The surface this nanobody covers on its target, the autoproteolytic subunit of bacterial translesion DNA polymerase V, combines strands rich in hydrophobic side chains with loops carrying prolines and polar residues. Every structure and binding effect described here is computed, and none has been measured.

Target sequence: MIPYEIEDNLSTENWMVGDVKAGFPSPAEDIHEKLDLIKLLVRNPASTFFFRIDGVSMVDAAMDEGDIIIVDRSIEPYNGCLAVCFIDGGYTVKRVEIHGKELHLLPANESNRSYKPIIVTPDNQFMVWGLVTYVIKKV

Starting binder sequence: DVQLQESGGGLVQAGGSLRLSCAASGSSIRYFTVGWWRQAPGKEREFVARIFLSWFTQLADSVKGRFTISIDSAENTLALQMNRLKPEDTAVYYCFAFNGRDYWGQGTQVTVSS

Folding the sequences together gives this model.
């Protein structure tokens, strides 16, 4: 998994039409506002990166293989955050939890229990690289 | 890239204290896991302490309760407070930073006399 940077010269503007209701059709409403997708999703371009999900260990956190995640390195990590971590030569996305004096990297795939927590030890090359803010899914 | 420079080493009697400092330049330490390793004569370099998440720390068992690692993001420095020093703590202490690649300082000598 390799981080991607956003191009400064890329921008899109789309209209935010409004809420979509299930059930009966509603009367047409005026367009509420213009939508700049990059401005919506990327608060700080210099600290924002994109990863493509490779694997299924985080499906219970709504991250499927092939999804793109948006990661912000400017956000202070906290207990229980979803983060891209660098560990022992690779990037991985995990939930980061403090358990007593141990740092745990948790998968989110209850249907596949072969995905096990990683307890970070001094032998691991490790960092919390950045926090996940959005998941982009292609349907 | 980051450059690391240690200071604060020296000679101290057993039971005493020292504070090591590491100044980083070239990059902000917020983008690294940072810590301390040490190497005694004739021994392999060994882990001492590192800090994650600005506040979560790991320490080697041999220094727990005696050493404290801290970081000052505004000054781009990290520190190692060493209390209740023992002759076994005698070593060259290295500042360490990691962002997928290892970065090491030149080391500072700590000598604890009995």

Residues are numbered sequentially along each chain, without an antibody numbering scheme. Each mutant is made from the reference, the best binder so far, and compared with it.

Problem: Suppose p.Arg50Gln were introduced into the binder's CDR2. What would happen to its predicted binding?

Solution: It would probably weaken. Arg50 hydrogen-bonds to the backbone of target Thr121 and Asn124 and rests against Pro122. The shorter glutamine only grazes this loop, apparently unable to reach the same partners. A new salt bridge from binder Arg30 to target Glu76 does not compensate, and the starting binder remains the reference.

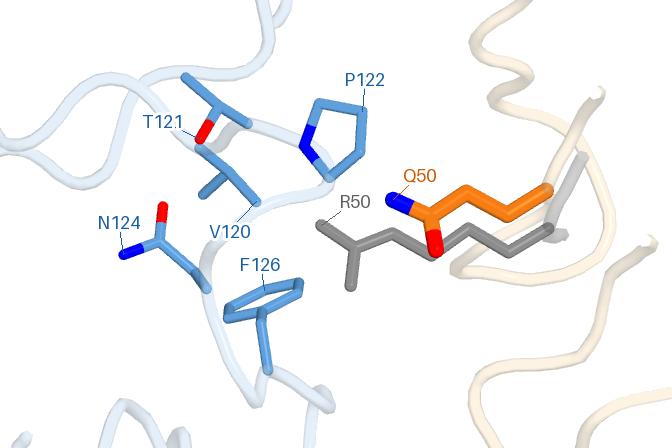
The site of p.Arg50Gln, with the old side chain gray, the new one orange, and target residues including Thr121, Pro122 and Asn124 blue. In every panel, a dashed line is a polar contact in that particular model; a bond that most other predictions lack is treated as absent in the text.

Problem: Is predicted binding worse or better with p.Leu53Phe in CDR2?

Solution: Better. Leu53 sits against target Pro77 and Val128; phenylalanine keeps both and adds Ile75. The larger ring probably fills this hydrophobic patch more fully. Nearby, binder Phe52 gains target Val120 and binder Trp55 gains Pro77. This mutant becomes the reference.

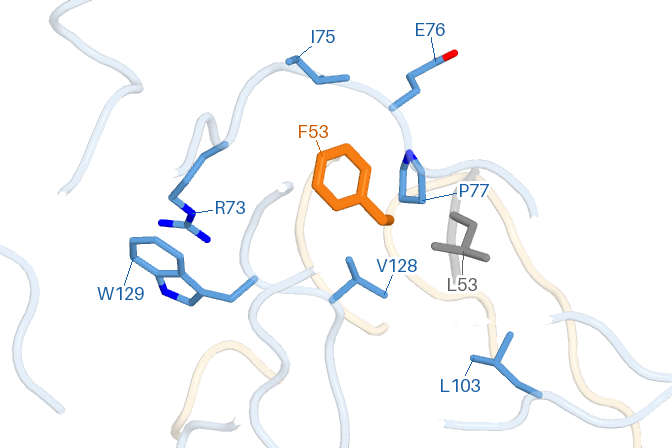
The site of p.Leu53Phe, with target Ile75, Pro77 and Val128.

Problem: In the computational model, do p.Phe56Tyr in CDR2 and p.Gly100Lys in CDR3 tighten or loosen the complex?

Solution: They loosen it. Tyr56 retains target Ile98 and Leu103, loses Glu102, and hydrogen-bonds to the backbone of Lys101 and Leu103. Binder Lys100 reaches target Phe86 and Tyr91, where glycine made little contact. However, binder Phe52 and Phe53 lose their holds on target Val120 and Ile75. The new bonds may not repay that lost packing, and neither mutation is kept.

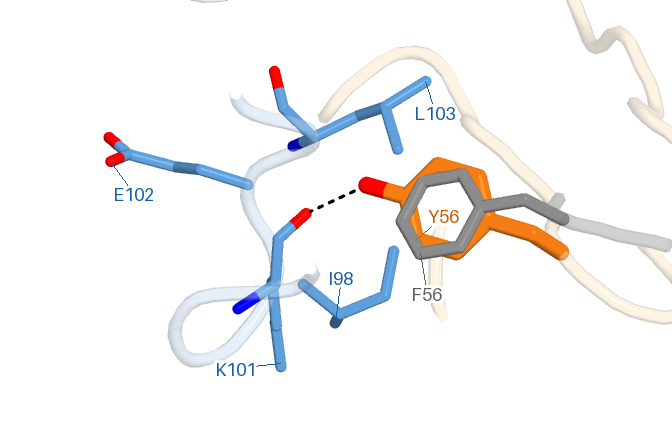
The site of p.Phe56Tyr, with target Ile98, Lys101, Glu102 and Leu103.

Problem: Is the CDR1 mutant with p.Arg30Asp and p.Tyr31Leu predicted to bind worse than the reference?

Solution: Yes, worse. Arg30 only brushes target Ser74 and Glu76, and aspartate finds no stable partner. Tyr31 lies against target Arg73 and Ser74, whereas leucine hardly reaches the surface. Losing the ring's broad contact is a plausible cause, though the mutations are not separated here. Both are dropped.

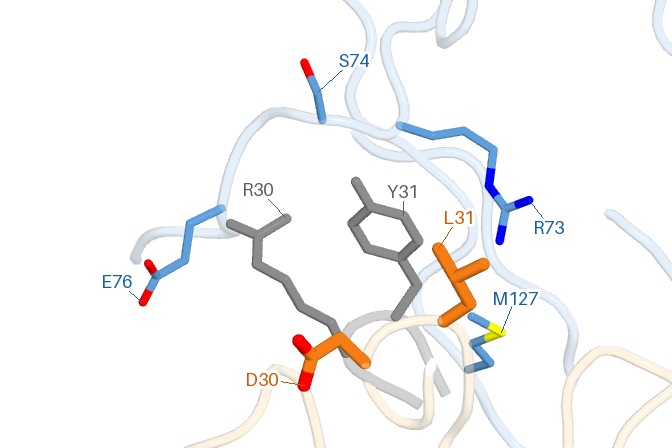
The sites of p.Arg30Asp and p.Tyr31Leu, with target Arg73, Ser74 and Glu76.

Problem: Suppose CDR2 received p.Phe52Tyr and p.Gln58Arg. How would predicted binding respond?

Solution: It would likely weaken greatly. Tyr52 keeps phenylalanine's contacts with target Leu103, Val120 and Phe126, but brings a hydroxyl into nonpolar surroundings. Arg58 trades glutamine's hydrogen bond to the target's Val120 backbone for one to Lys101, and binder Arg50 shifts its bond from target Thr121 to Pro122. Either the hydroxyl or the rearranged bonding could be costly. The reference stands.

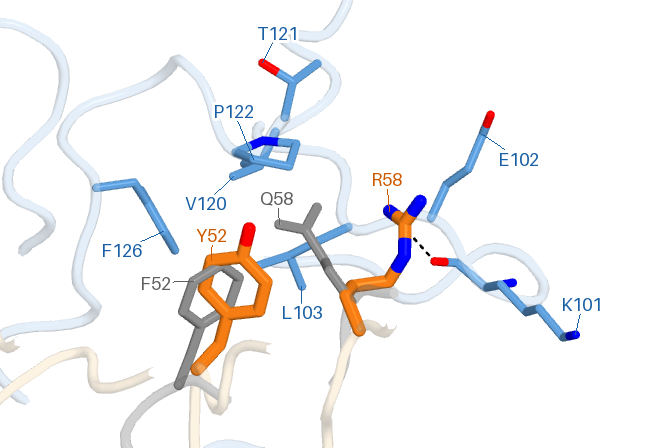
The sites of p.Phe52Tyr and p.Gln58Arg, with target Lys101, Leu103, Val120 and Phe126.

Problem: Is modelled binding worse or better with p.Arg50Thr, p.Phe56Leu and p.Asn99Phe together?

Solution: Much worse, and the binder cannot be placed reliably. Threonine is too short to copy Arg50's backbone bonds, and leucine offers less surface than Phe56 to target Ile98 and Leu103. In CDR3, a bulky ring replaces Asn99 beside target Met127. The new contacts are unknown, so blame cannot be divided, and all three are discarded.

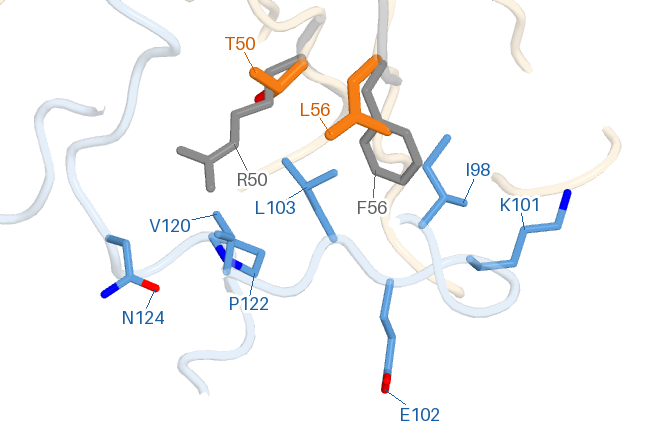
The sites of p.Arg50Thr and p.Phe56Leu, overlaid on the earlier design's pose, with target Ile98, Leu103, Pro122 and Asn124.

Problem: Do p.Arg30Asp and p.Phe52Leu tighten or loosen the modelled complex?

Solution: Neither; it is about unchanged. Binder Asp30 has no lasting contact, but arginine had little to lose. Leu52 keeps target Phe126 while giving up Leu103 and Val120. Binder Phe53 now touches Leu103, which may offset the loss. A smaller hydrophobic residue seems tolerable at 52 in this pairing, but the reference stays.

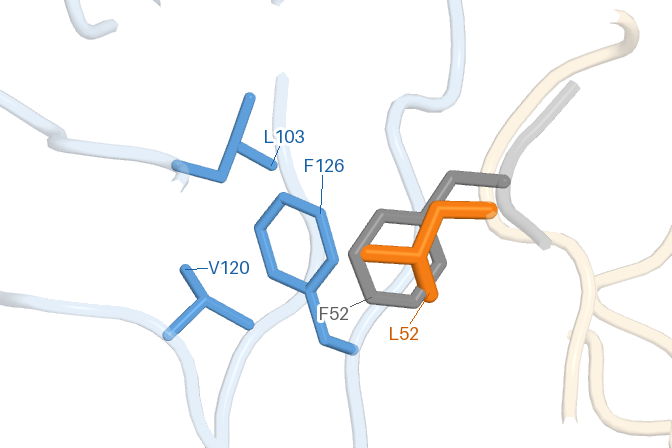
The site of p.Phe52Leu, with target Leu103, Val120 and Phe126.

Problem: Is the mutant with p.Phe53Leu and p.Trp55Gly expected to bind worse than the reference?

Solution: Yes, far worse, with no dependable binding position. Trp55 hydrogen-bonds to the backbone of target Pro77 and covers Pro77, Tyr78, Val96, Ile98 and Leu103. Glycine removes that side chain just as position 53 reverts to leucine. Shrinking both probably leaves too little to cover this hydrophobic patch, and the pair is rejected.

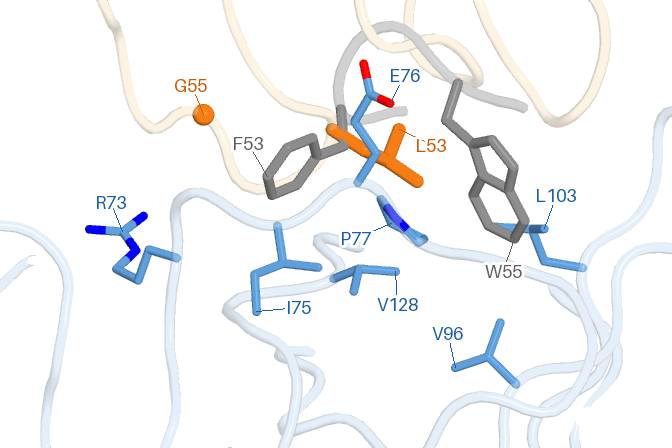
The sites of p.Phe53Leu and p.Trp55Gly, with target Ile75, Pro77, Val96 and Leu103.

Problem: Suppose the binder carried p.Phe32Pro, p.Phe52Tyr and p.Phe53Leu. What would happen to its computed binding?

Solution: It would probably fall sharply. Pro32 loses phenylalanine's faint contact with target Met127 and may constrain CDR1. Tyr52 leaves target Leu103, Val120 and Phe126 for Val128, while Leu53 retains only Pro77. Both CDR2 residues thus give up hydrophobic partners, which likely contributes. None of the mutations is kept.

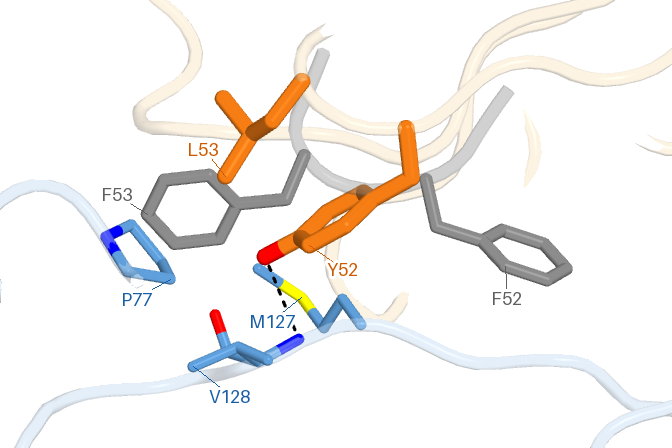
The sites of p.Phe52Tyr and p.Phe53Leu, with the old binder overlaid on the new pose, beside target Pro77, Met127 and Val128.

Problem: Is predicted binding worse or better with p.Tyr31Leu alone?

Solution: Worse. Leucine keeps target Arg73 but loses Ser74. CDR2 also shifts, with binder Phe53 losing target Ile75 and binder Trp55 losing Val96 and Leu103. With these neighbors, tyrosine seems to help seat the binder, so it stays in the reference.

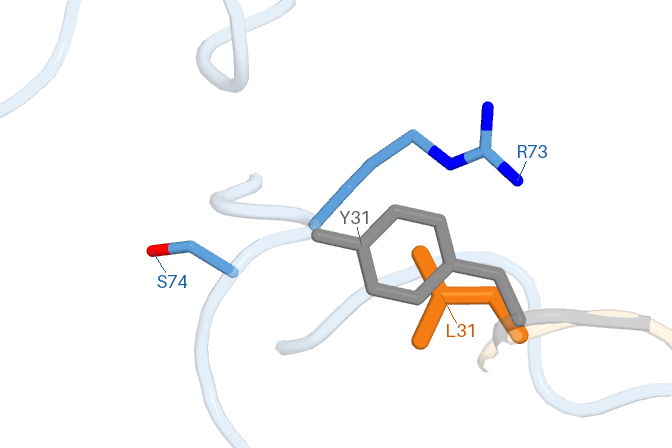
The site of p.Tyr31Leu, with target Arg73 and Ser74.

Problem: In the model, do p.Phe52Trp and p.Phe56Lys tighten or loosen the complex?

Solution: They loosen it greatly, leaving the binder's position uncertain. Tryptophan may be too large for Phe52's place among target Leu103, Val120 and Phe126. Lysine puts a charge where Phe56 meets target Ile98 and Leu103, close to the like-charged Lys101. Either could be responsible, and the reference is unchanged.

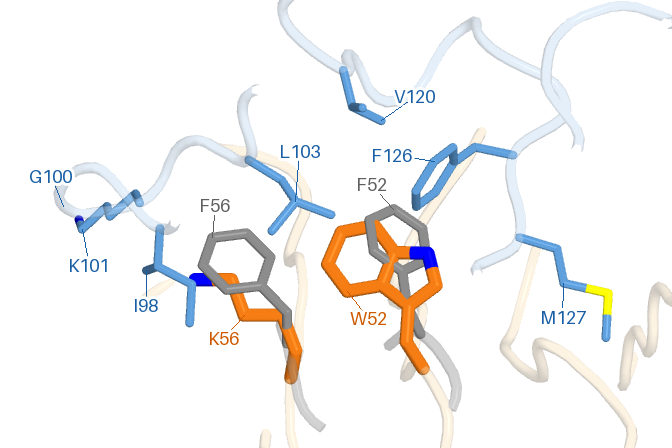
The sites of p.Phe52Trp and p.Phe56Lys, with target Ile98, Lys101, Leu103 and Phe126.

Problem: Is the mutant with p.Tyr31Asp, p.Arg50Ile and p.Phe52Met predicted to bind worse than the reference?

Solution: Yes, by a wide margin, and no trustworthy arrangement emerges. Aspartate removes the ring lying on target Arg73 and Ser74. Isoleucine's side chain cannot hydrogen-bond to target Thr121 or Asn124, and methionine replaces the rigid ring beside target Phe126 with a flexible chain. Several footholds are probably disturbed at once, and the mutant is discarded.

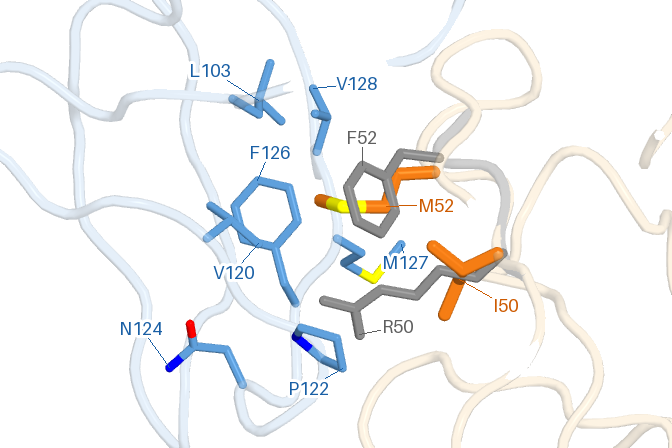
The sites of p.Arg50Ile and p.Phe52Met, overlaid on the earlier design's pose, with target Leu103, Pro122, Asn124 and Phe126.

Problem: Suppose p.Phe53Leu were combined with p.Phe98Leu in CDR3. What would become of predicted binding?

Solution: It would likely weaken substantially. Leu53 holds target Pro77 but loses Ile75 and Val128. Leu98 still touches target Phe86, Gln125 and Phe126, but no longer Met127, which binder Asn99 also loses. Leucine at 53 is already known to be less favored, so the share due to position 98 is uncertain. Both rings are retained.

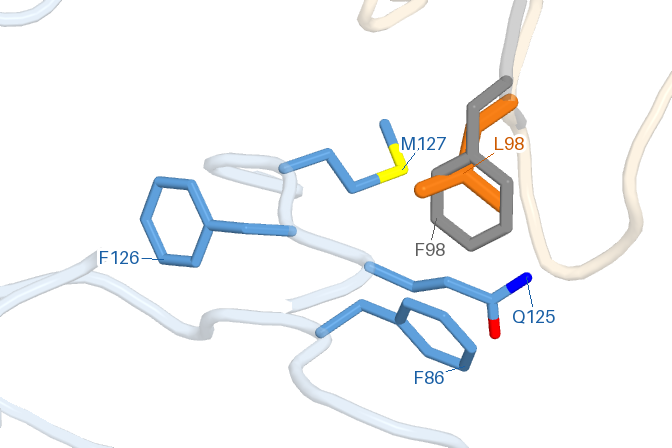
The site of p.Phe98Leu, with target Phe86, Gln125, Phe126 and Met127.

Problem: Is computed binding worse or better with p.Asn99Asp and p.Gly100Pro in CDR3?

Solution: Better. Gly100 scarcely meets target Phe86 and Met127, whereas proline settles against both. Its ring suits these nonpolar side chains and may also stiffen the loop. Asp99 touches Met127 less than asparagine does, but brings a negative charge to the region of target Arg73. Neither mutation is tested alone, and both enter the new reference.

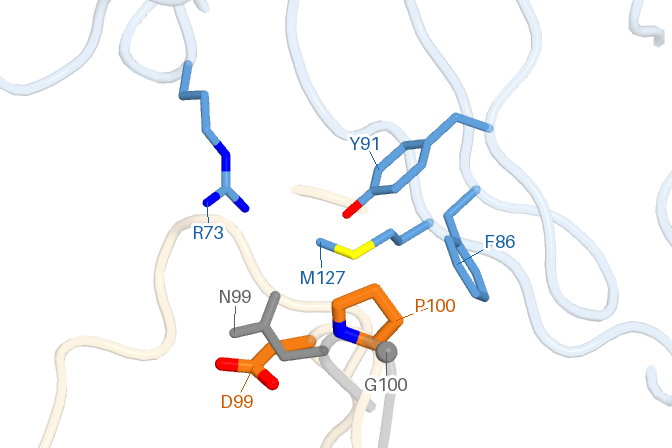
The sites of p.Asn99Asp and p.Gly100Pro, with target Arg73, Phe86 and Met127.

Problem: Do p.Thr33Asp in CDR1 and p.Phe98Ile in CDR3 tighten or loosen the modelled complex?

Solution: They loosen it severely, and the model finds no convincing fit. Thr33 donates a hydrogen bond to the backbone of target Phe126, a role that charged aspartate cannot fill. Branched isoleucine probably cannot match Phe98's spread over target Phe86, Gln125, Phe126 and Met127. Both mutations affect the same stretch of target, and neither is kept.

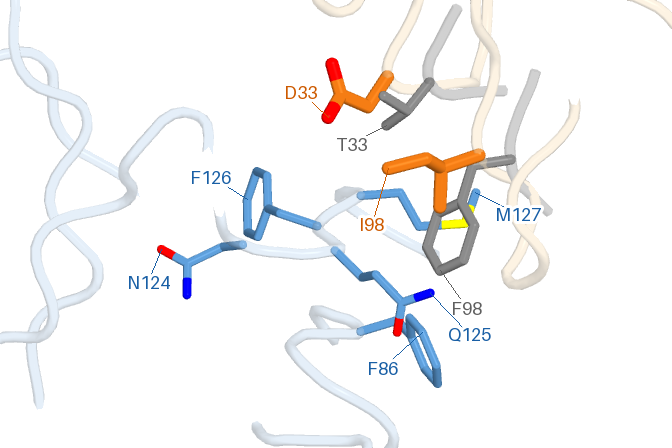
The sites of p.Thr33Asp and p.Phe98Ile, with target Phe86, Gln125, Phe126 and Met127.

Problem: Is the mutant with p.Ser54Ala and p.Phe56Arg expected to bind worse than the reference?

Solution: Yes, far worse, with no reliable placement on the target. Ser54 only skims target Glu76, so alanine removes little direct contact. Arginine replaces the ring against target Ile98, Glu102 and Leu103 with a charged group. That seems the likelier cause, though it is not isolated. The reference holds.

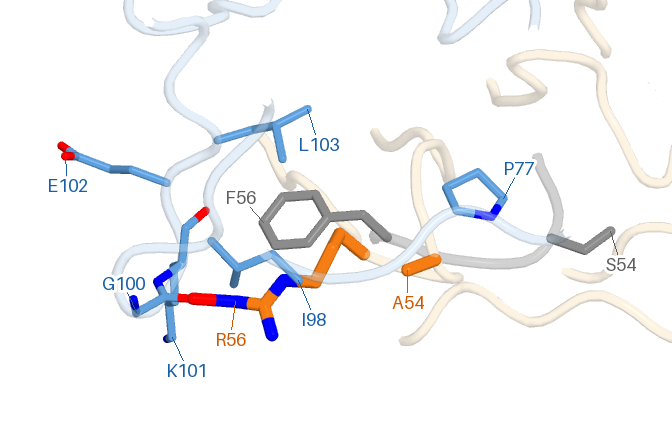
The sites of p.Ser54Ala and p.Phe56Arg, with target Ile98, Lys101, Glu102 and Leu103.

Problem: Suppose p.Tyr31Leu, p.Phe32Met and p.Trp55Asp were introduced together. What would happen to predicted binding?

Solution: It would likely improve. Leu31 keeps target Ser74 and adds Glu76, which binder Arg30 also meets. Met32, like phenylalanine, only grazes target Met127. Asp55 gives up all of tryptophan's stable contacts, but binder Phe53 moves from target Arg73 and Ile75 toward Tyr78 and Asn79, into the area tryptophan vacates.

That takeover may explain why losing Trp55 is tolerated here but not in the mutant with leucine at 53. Since p.Tyr31Leu alone is unfavorable in an earlier reference, context evidently matters, and no single mutation earns the credit. All three are kept.

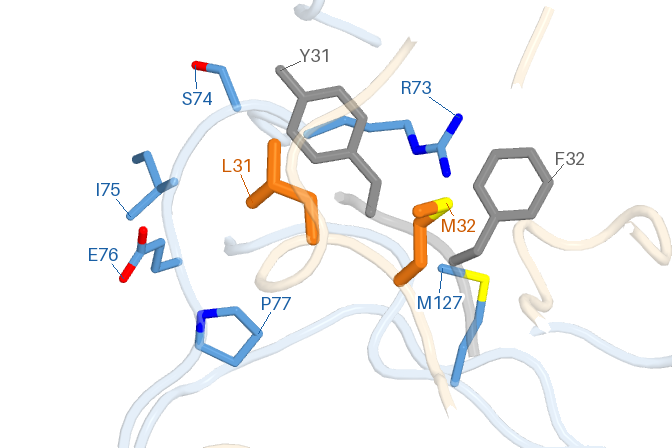
The sites of p.Tyr31Leu and p.Phe32Met, with target Ser74, Glu76 and Met127.

This mutant is the best overall, with a confidently modelled interface and far better predicted binding than the starting nanobody. It carries p.Tyr31Leu, p.Phe32Met, p.Leu53Phe, p.Trp55Asp, p.Asn99Asp and p.Gly100Pro.

Final binder sequence: DVQLQESGGGLVQAGGSLRLSCAASGSSIRLMTVGWWRQAPGKEREFVARIFFSDFTQLADSVKGRFTISIDSAENTLALQMNRLKPEDTAVYYCFAFDPRDYWGQGTQVTVSS

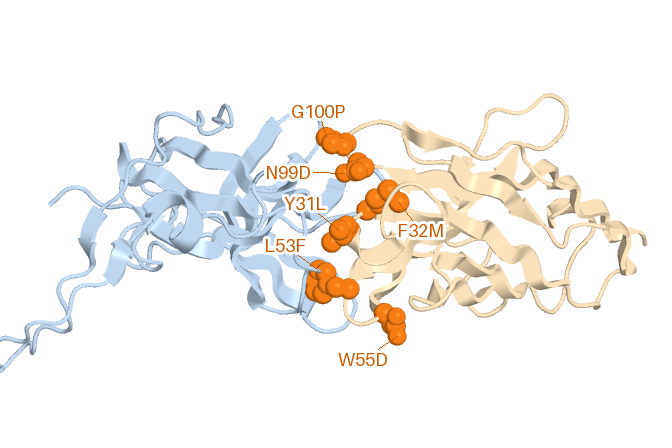
The whole final complex, with the target pale blue, the binder pale orange, and side chains that differ from the start as orange spheres.

The predictions favor hydrophobic coverage of two target patches. On one, binder Phe53 spans Pro77, Tyr78, Val96, Ile98 and Leu103, flanked by Phe56 on Ile98 and Leu103 and by Phe52 on Leu103 and Phe126. On the other, binder Phe98 and Pro100 share Phe86 and Met127, with the proline also reaching Trp129.

Polar partners complete the favored interface. Binder Arg50 reaches the backbone of target Thr121 and Asn124, Thr33 that of Phe126, and Gln58 that of Val120, while binder Asp99 forms a salt bridge with target Arg73 in the final complex. Binder positions 30, 31 and 55 appear more adaptable, depending on their neighbors.

The predictions argue against shortening binder Arg50 or returning to leucine at 53. Less certainly, because these mutations never come alone, they disfavor tyrosine or tryptophan at 52, a positive charge at 56, aspartate at 33 and a smaller side chain at 98.